# Substitutions in a minibinder against a Nitrospira HPt domain-containing protein

The target was an HPt domain-containing protein from Nitrospira, possibly represented here by a single domain. Its site was a mostly helical surface, with a hydrophobic patch beside a glycine-rich stretch and charged residues on either side.

Target sequence: MQTPPPASSDRVLVRIERDFESIVPGFLANRKKDLHTLHRALAEKDFRTIQLLGHRMKGDGGGYGFDRISEIGGVMELAAQRQDYAASEQHIKQLEHFLACVHIEYV

Starting 77-residue minibinder: SDEVEEMFKKSGFEEVDNLPDLKLQEKIMKILIKKKVREEGLSKEEEREMMKKQKELFEEEEKKVLKNLLKKKKLLN

Computed backbone of the complex, before any changes:
Amino acid sequence: MQTPPPASSDRVLVRIERDFESIVPGFLANRKKDLHTLHRALAEKDFRTIQLLGHRMKGDGGGYGFDRISEIGGVMELAAQRQDYAASEQHIKQLEHFLACVHIEYV
Amino acid sequence: SDEVEEMFKKSGFEEVDNLPDLKLQEKIMKILIKKKVREEGLSKEEEREMMKKQKELFEEEEKKVLKNLLKKKKLLN
């Protein structure tokens, strides 16, 4: 369990090639906007929106360092498909935790 | 070229449905192309062809996104 801001031992470290440094802040900002939409959708039991955003995150996160976001997106999509409120809530919290604790190491 | 088209598909651009994410994916694609040119020693002509192809792919995808946005908003002016 980690809390923001985390101690260094509680951080989620992501290593990204320096070639991508210019796009990382925008990518994370976009995912934080998605998190706000997901919280609203969960409160409204709008599983279609949760499924759509999960599907997009599954496709958006990999290939340059954010495989964890792709993993969360995939399980979120499946939970929403079956209209599983508890699982959907859990995966939204996983995304929230990741975004709150992520630290970028450029290599 | 086929290589750029494969890069485009691998990045998931066909699943993006909003302009901010599409613009971000375009930047990522340009970075990937420049990296490939550097690492494989491709010529300036090869780089220009890859950049032209990615521009065409993103322009096509932008049209799809804009069409969908217009459909949802029903412009009544």
């Amino acid at each position: 369990m980690q809390t923001p801001p985390p101690a260094s031992s509680d951080r989620v470290l992501v290593r990204i090639e320096r070639d991508f440094e210019s796009i990382v802040p925008g990518f994370l900002a976009n995912r934080k906007k998605d998190l706000h939409t997901l919280h609203r959708a969960l409160a409204e039991k709008d599983f279609r929106t949760i499924q759509l955003l999960g599907h997009r995150m599954k496709g958006d996160g990999g290939g340059y360092g954010f495989d964890r976001i792709s993993e969360i997106g995939g399980v979120m999509e499946l939970a929403a498909q079956r209209q599983d409120y508890a699982a959907s809530e859990q995966h939204i919290k996983q995304l929230e935790h990741f975004l709150a604790c992520v630290h970028i190491e450029y290599v | 070229s086929d290589e750029v088209e494969e890069m485009f598909k691998k990045s998931g651009f066909e699943e993006v449905d909003n302009l901010p994410d599409l613009k971000l994916q375009e930047k990522i694609m340009k970075i990937l192309i420049k990296k490939k040119v550097r690492e494989e020693g491709l010529s300036k002509e090869e780089e220009r062809e890859m950049m032209k192809k990615q521009k065409e792919l993103f322009e096509e995808e932008e049209k799809k996104v804009l069409k969908n946005l217009l459909k949802k908003k029903k412009l009544l002016n």

All structures and binding outcomes were computed, and none was tested by experiment. Each mutant was made from the running best binder and compared with it.

## p.Lys10Arg

Binder Lys10, in helix 1, had no consistent contact with the target. In predicted binding, the p.Lys10Arg mutant was essentially unchanged and was not kept. Arginine made no lasting contact either, so exchanging one positive side chain for another probably mattered little.

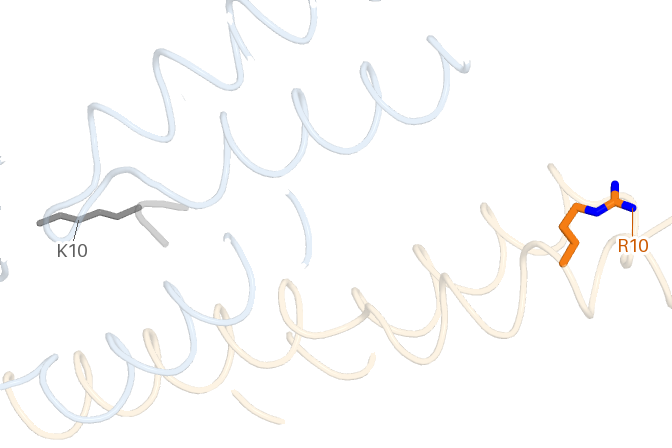
Close-up of p.Lys10Arg, with the old side chain gray and the new one orange; target residues, blue in other close-ups, are too distant to appear. Each close-up shows one of several predicted models, with close polar atoms joined by dashes; a bond that most other predictions lack is treated as absent in the text.

## p.Val16Arg and p.Ile31Arg

Binder Val16, in the loop, grazed target Asp60, while Ile31 in helix 2 rested against target Asp19, Phe20 and Ile23. The pair was predicted to give a poorer binder than the running best and was dropped. The mutant could not be placed reliably. Burying a charge at position 31 may have been costly, but neither substitution was tested alone.

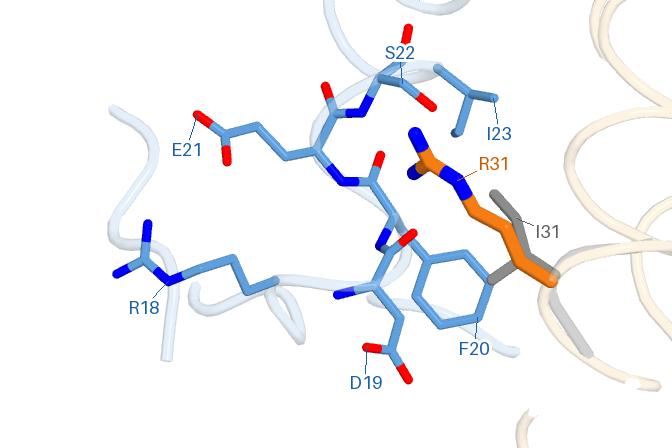
Binder p.Ile31Arg beside target Arg18 through Ile23.

## p.Gln25Asn and p.Lys35Asn

In binder helix 2, Gln25 lightly touched target Asp60, and Lys35 formed a salt bridge with target Glu17. With both changed to asparagine, modeled binding deteriorated sharply, and the pair was discarded. No dependable arrangement emerged. Short, neutral asparagine could not have preserved the salt bridge, although shortening residue 25 may also have contributed.

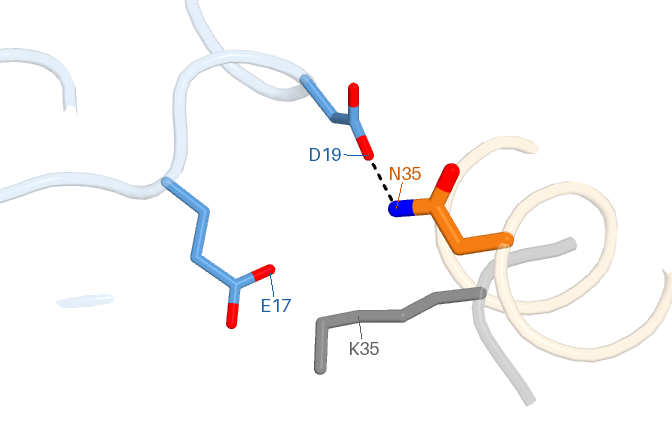
Binder p.Lys35Asn with target Glu17 and Asp19.

## p.Lys35Arg

Binder Lys35, the partner of target Glu17, was next changed on its own. Predicted binding strength for p.Lys35Arg seemed level with the running best, so lysine stayed. Arginine preserved the salt bridge and added a hydrogen bond to the backbone of target Gly63, suggesting that the charge mattered more than the extra bond.

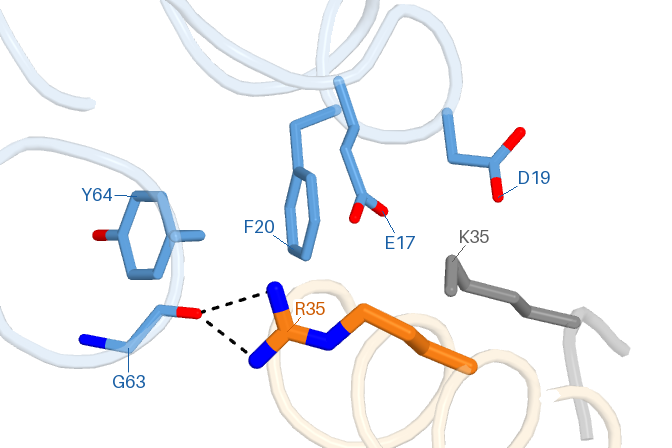
Binder p.Lys35Arg among target Glu17, Asp19, Phe20, Gly63 and Tyr64.

## p.Glu15Lys and p.Arg38Tyr

Binder loop residue Glu15 lay against target His55, and Arg38 in helix 2 made a salt bridge with target Asp19. The double mutant behaved as a compromised binder in the model and was set aside. Its placement was uncertain. Losing the charge pair with Asp19 was a plausible cause, though the lysine's effect could not be separated out.

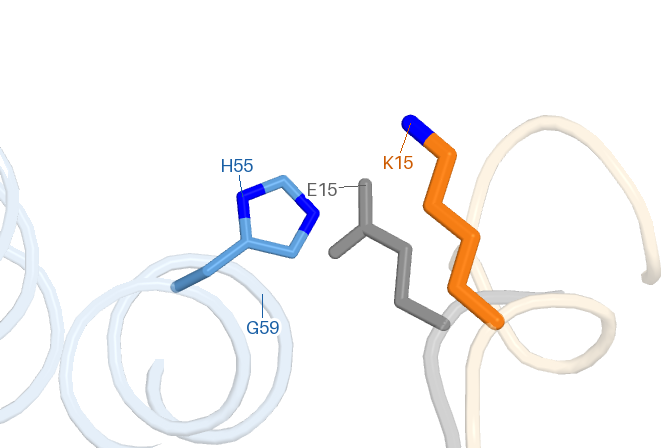
Binder p.Glu15Lys near target His55 and Gly59.

## p.Ser11Gly and p.Lys35Phe

Binder Ser11, in helix 1, brushed target Gly59, while Lys35 paired with target Glu17. With both substituted, computed binding dropped steeply, and neither change was kept. The model settled on no convincing complex. Phenylalanine removed the charge and glycine may have loosened the helix, so either could have been responsible.

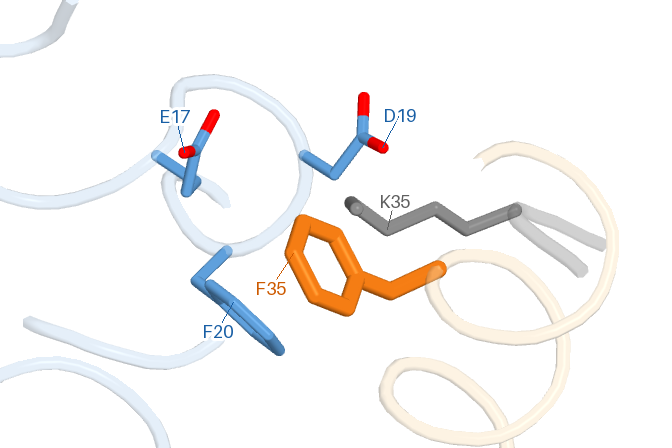
Binder p.Lys35Phe with target Glu17, Asp19 and Phe20.

## p.Asp17Glu

Binder Asp17, in the loop, leaned on target Arg56 and formed a salt bridge with it. Predicted binding was about unchanged for p.Asp17Glu, and aspartate stayed. The longer glutamate only skimmed target Leu52 and Arg56, which suggested that this salt bridge was dispensable.

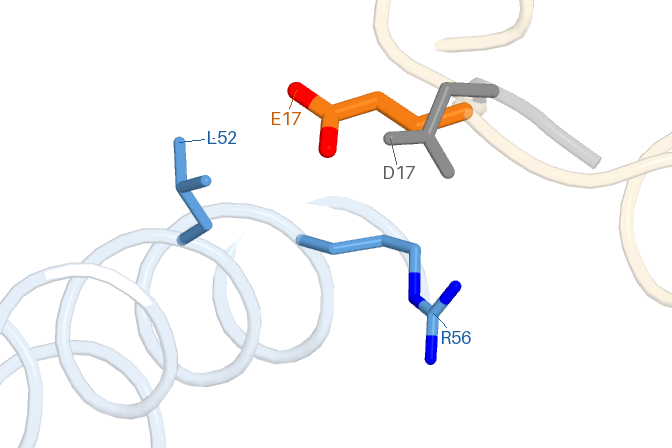
Binder p.Asp17Glu beside target Leu52 and Arg56.

## p.Asp21Leu and p.Leu24Gln

In helix 2, binder Asp21 hydrogen-bonded to target Asn30 and formed salt bridges with target Arg31 and Arg56, despite lying near the like-charged Asp60. Binder Leu24 sat against target Ile23 and Phe27. The two substitutions were predicted to leave a poorer binder and were rejected. No trustworthy pose resulted. Together they put a hydrophobic residue among charges and a polar one on a hydrophobic surface, both likely mismatches.

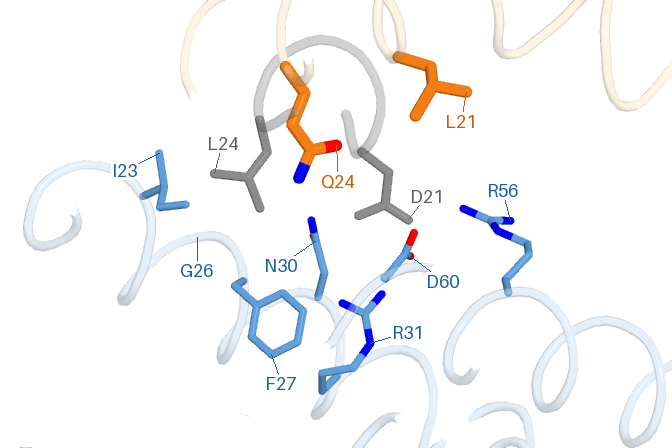
Binder p.Asp21Leu and p.Leu24Gln with target residues including Ile23, Phe27, Asn30, Arg31 and Arg56.

## p.Glu15Ser

Binder Glu15, which rested on target His55, was shortened to serine. Modeled binding held steady, leaving the running best in place. Serine made only glancing contact with target His55 and Arg56, so the glutamate's packing probably contributed little.

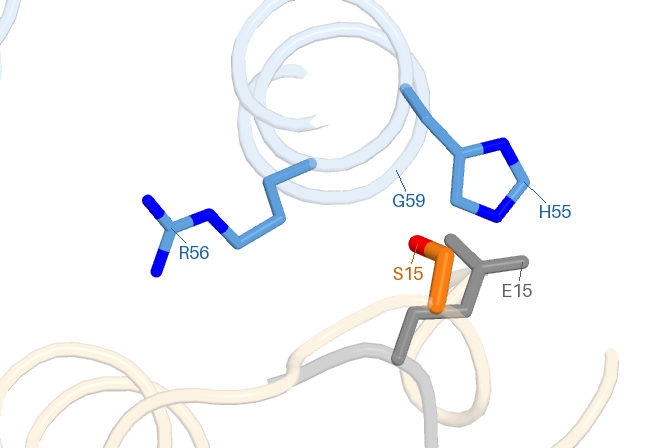
Binder p.Glu15Ser near target His55, Arg56 and Gly59.

## p.Glu15Arg

This substitution reversed the charge of binder Glu15, beside target His55. Expected binding strength was level with the running best, and arginine was not adopted. It scarcely reached His55. This tolerance of positive charge hinted that p.Arg38Tyr had been the costlier half of the earlier pair.

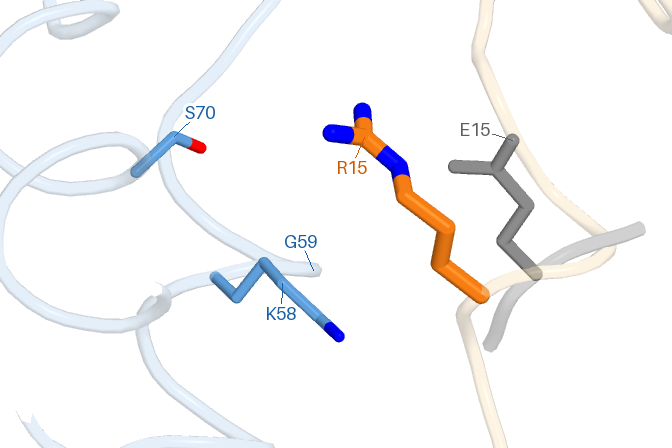
Binder p.Glu15Arg with target Lys58, Gly59 and Ser70.

## p.Ser11Gln

Binder Ser11, in marginal contact with target Gly59, was lengthened to glutamine. The mutant behaved as an improved binder in the model and became the running best. Gln11 itself had no stable target contact, but the binder shifted and its Asn18 came to rest against target Arg56. The benefit may have been indirect, since the glutamine's own contacts did not explain it.

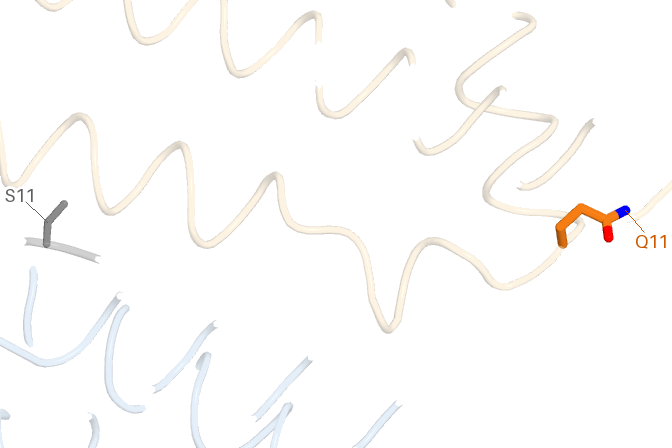
Binder p.Ser11Gln, with no target residue near enough to draw.

## p.Pro20Ser and p.Lys35Tyr

Binder Pro20, in helix 2, grazed target Asn30. Binder Lys35 now formed salt bridges with target Glu17 and Asp19 and lay against Asp19 and Phe20. With both substitutions, predicted binding dropped, and the pair was not carried forward.

Ser20 still grazed Asn30, while Tyr35 contacted Glu17 and Phe20 and hydrogen-bonded to Asp19. The pose moved: binder Leu24 traded target Phe27 for Gly26, and binder Asn18 left target Arg56. The tyrosine's contacts apparently did not make up for the lost charge pairs, although removing proline may also have mattered.

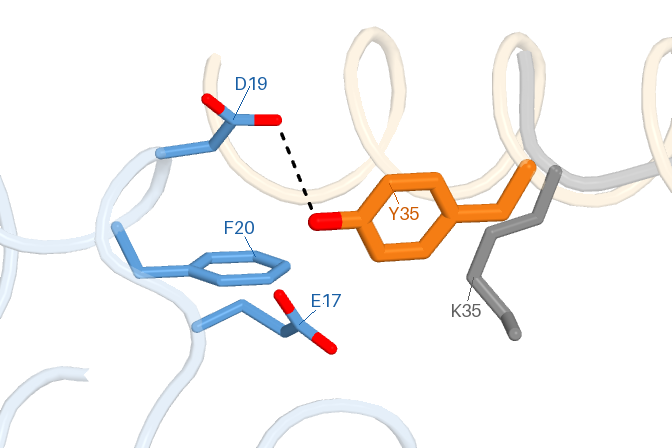
Binder p.Lys35Tyr with target Glu17, Asp19 and Phe20.

## p.Gln25Leu

Binder Gln25 lay just within reach of target Asp60. In predicted binding, p.Gln25Leu was impaired, so glutamine stayed. Leucine lightly touched target Asp60 and Tyr64, and the shifted pose gained a salt bridge between binder Asp17 and target Arg56. A side chain unable to form hydrogen bonds was probably a poor neighbor for the Asp60 carboxylate.

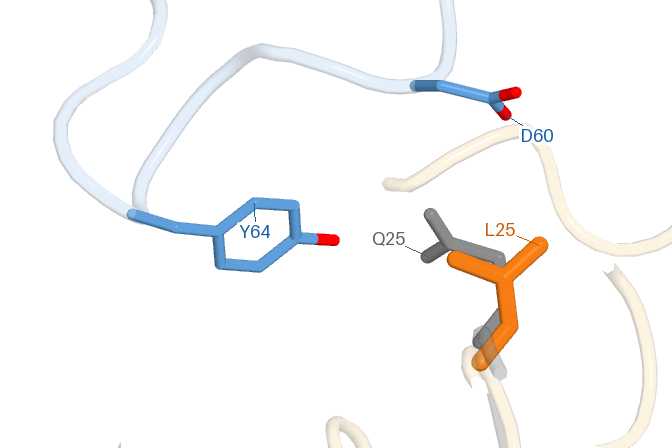
Binder p.Gln25Leu beside target Asp60 and Tyr64.

## p.Glu15Trp and p.Ile28Val

Binder Glu15 by now only brushed target Arg40, while Ile28 in helix 2 pressed against target Ile23 and Tyr64. The pair was predicted to make a far better binder, which became the running best.

Trp15 had no persistent target contact, and Val28 sat against target Phe20 and Tyr64. As the pose shifted, binder Phe13 met target Gly63 and Tyr64, binder Gln11 hydrogen-bonded to the Gly63 backbone, and binder Lys35 lost its packing against target Asp19. The smaller valine may have let the binder settle closer, but its share could not be separated from the tryptophan's.

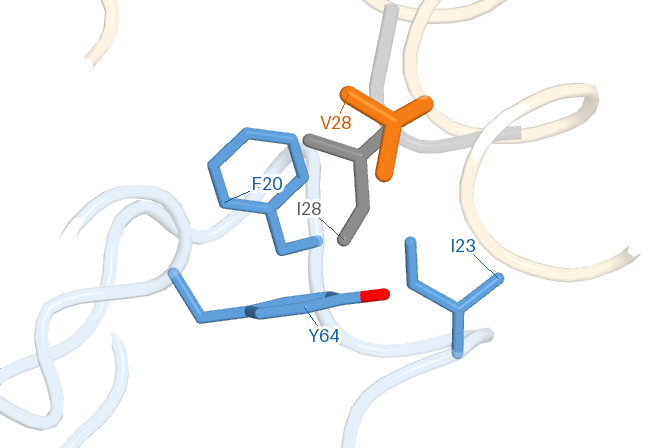
Binder p.Ile28Val among target Phe20, Ile23 and Tyr64.

## p.Val28Leu and p.Val37Ile

Binder Val28 contacted target Phe20 and Tyr64, whereas Val37, further along helix 2, had no regular target partner. When both were enlarged, modeled binding deteriorated greatly, and the valines stayed. Leu28 reached target Ile23 as well, but binder Val16 lost its packing against target Arg56, and binder Asn18 lost its hydrogen bond to that residue. Extra bulk at position 28 may have displaced the loop, though an effect from position 37 was not excluded.

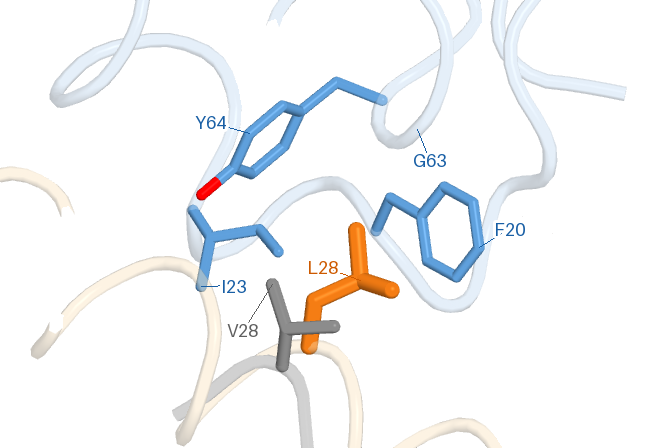
Binder p.Val28Leu with target Phe20, Ile23, Gly63 and Tyr64.

## p.Phe13Leu and p.Arg38His

Binder loop residue Phe13 covered target Gly63 and Tyr64, and Arg38 paired with target Asp19. Predicted binding strength for the double mutant was lower than for the running best, and it was dropped. Leu13 kept only Gly63, and His38 had no lasting contact, although binder Lys35 picked up a salt bridge to Asp19. Binder Glu14 lost its backbone hydrogen bond with target Gly59, and binder Val16 left target Arg56 and Asp60. Either the missing ring or the missing charge could have caused the decline.

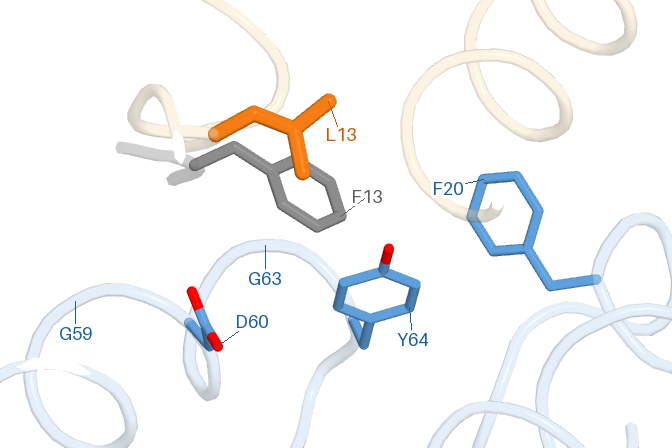
Binder p.Phe13Leu near target Phe20, Gly59, Asp60, Gly63 and Tyr64.

## The design with p.Ser11Gln, p.Glu15Trp and p.Ile28Val

The overall best design carried these three substitutions. It was predicted to bind far better than the start, with a confidently modeled interface.

Final sequence: SDEVEEMFKKQGFEWVDNLPDLKLQEKVMKILIKKKVREEGLSKEEEREMMKKQKELFEEEEKKVLKNLLKKKKLLN

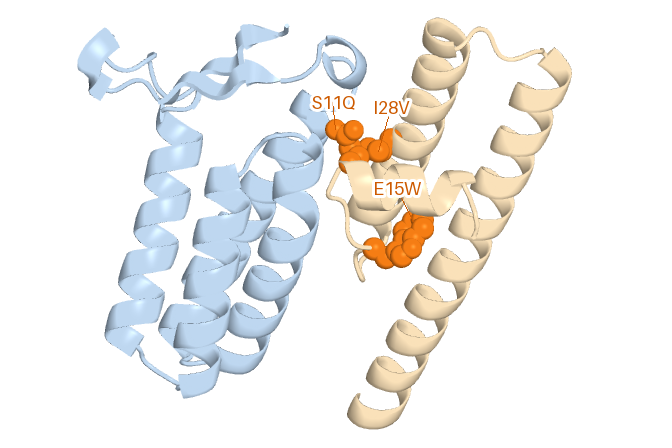
The whole final complex, with the target pale blue, the binder pale orange and the side chains that differ from the start as orange spheres.

## What the target wanted from a binder

The predictions favored a hydrophobic face on binder helix 2, with Leu24, Val28, Ile31 and Leu32 covering target Phe20, Ile23, Phe27 and Tyr64. A compact valine at binder position 28 and an aromatic ring at 13 looked preferable, although both inferences rested on double mutants. The target's glycines left backbone accessible, and the final binder hydrogen-bonded to Gly63 through Gln11 and to Gly59 through the Glu14 backbone.

Around that core, the models favored complementary polar residues: positive charges at binder 35 and 38 for target Glu17 and Asp19, aspartate at binder 21 for target Asn30 and Arg31, and glutamine at binder 25 for target Asp60. Binder positions 10, 15 and 17 tolerated the single substitutions tried. The predictions argued against leucine at 25 and, from paired substitutions only, against neutral residues at 21, 35 or 38, polar or charged ones at 24 or 31, and added bulk at 28.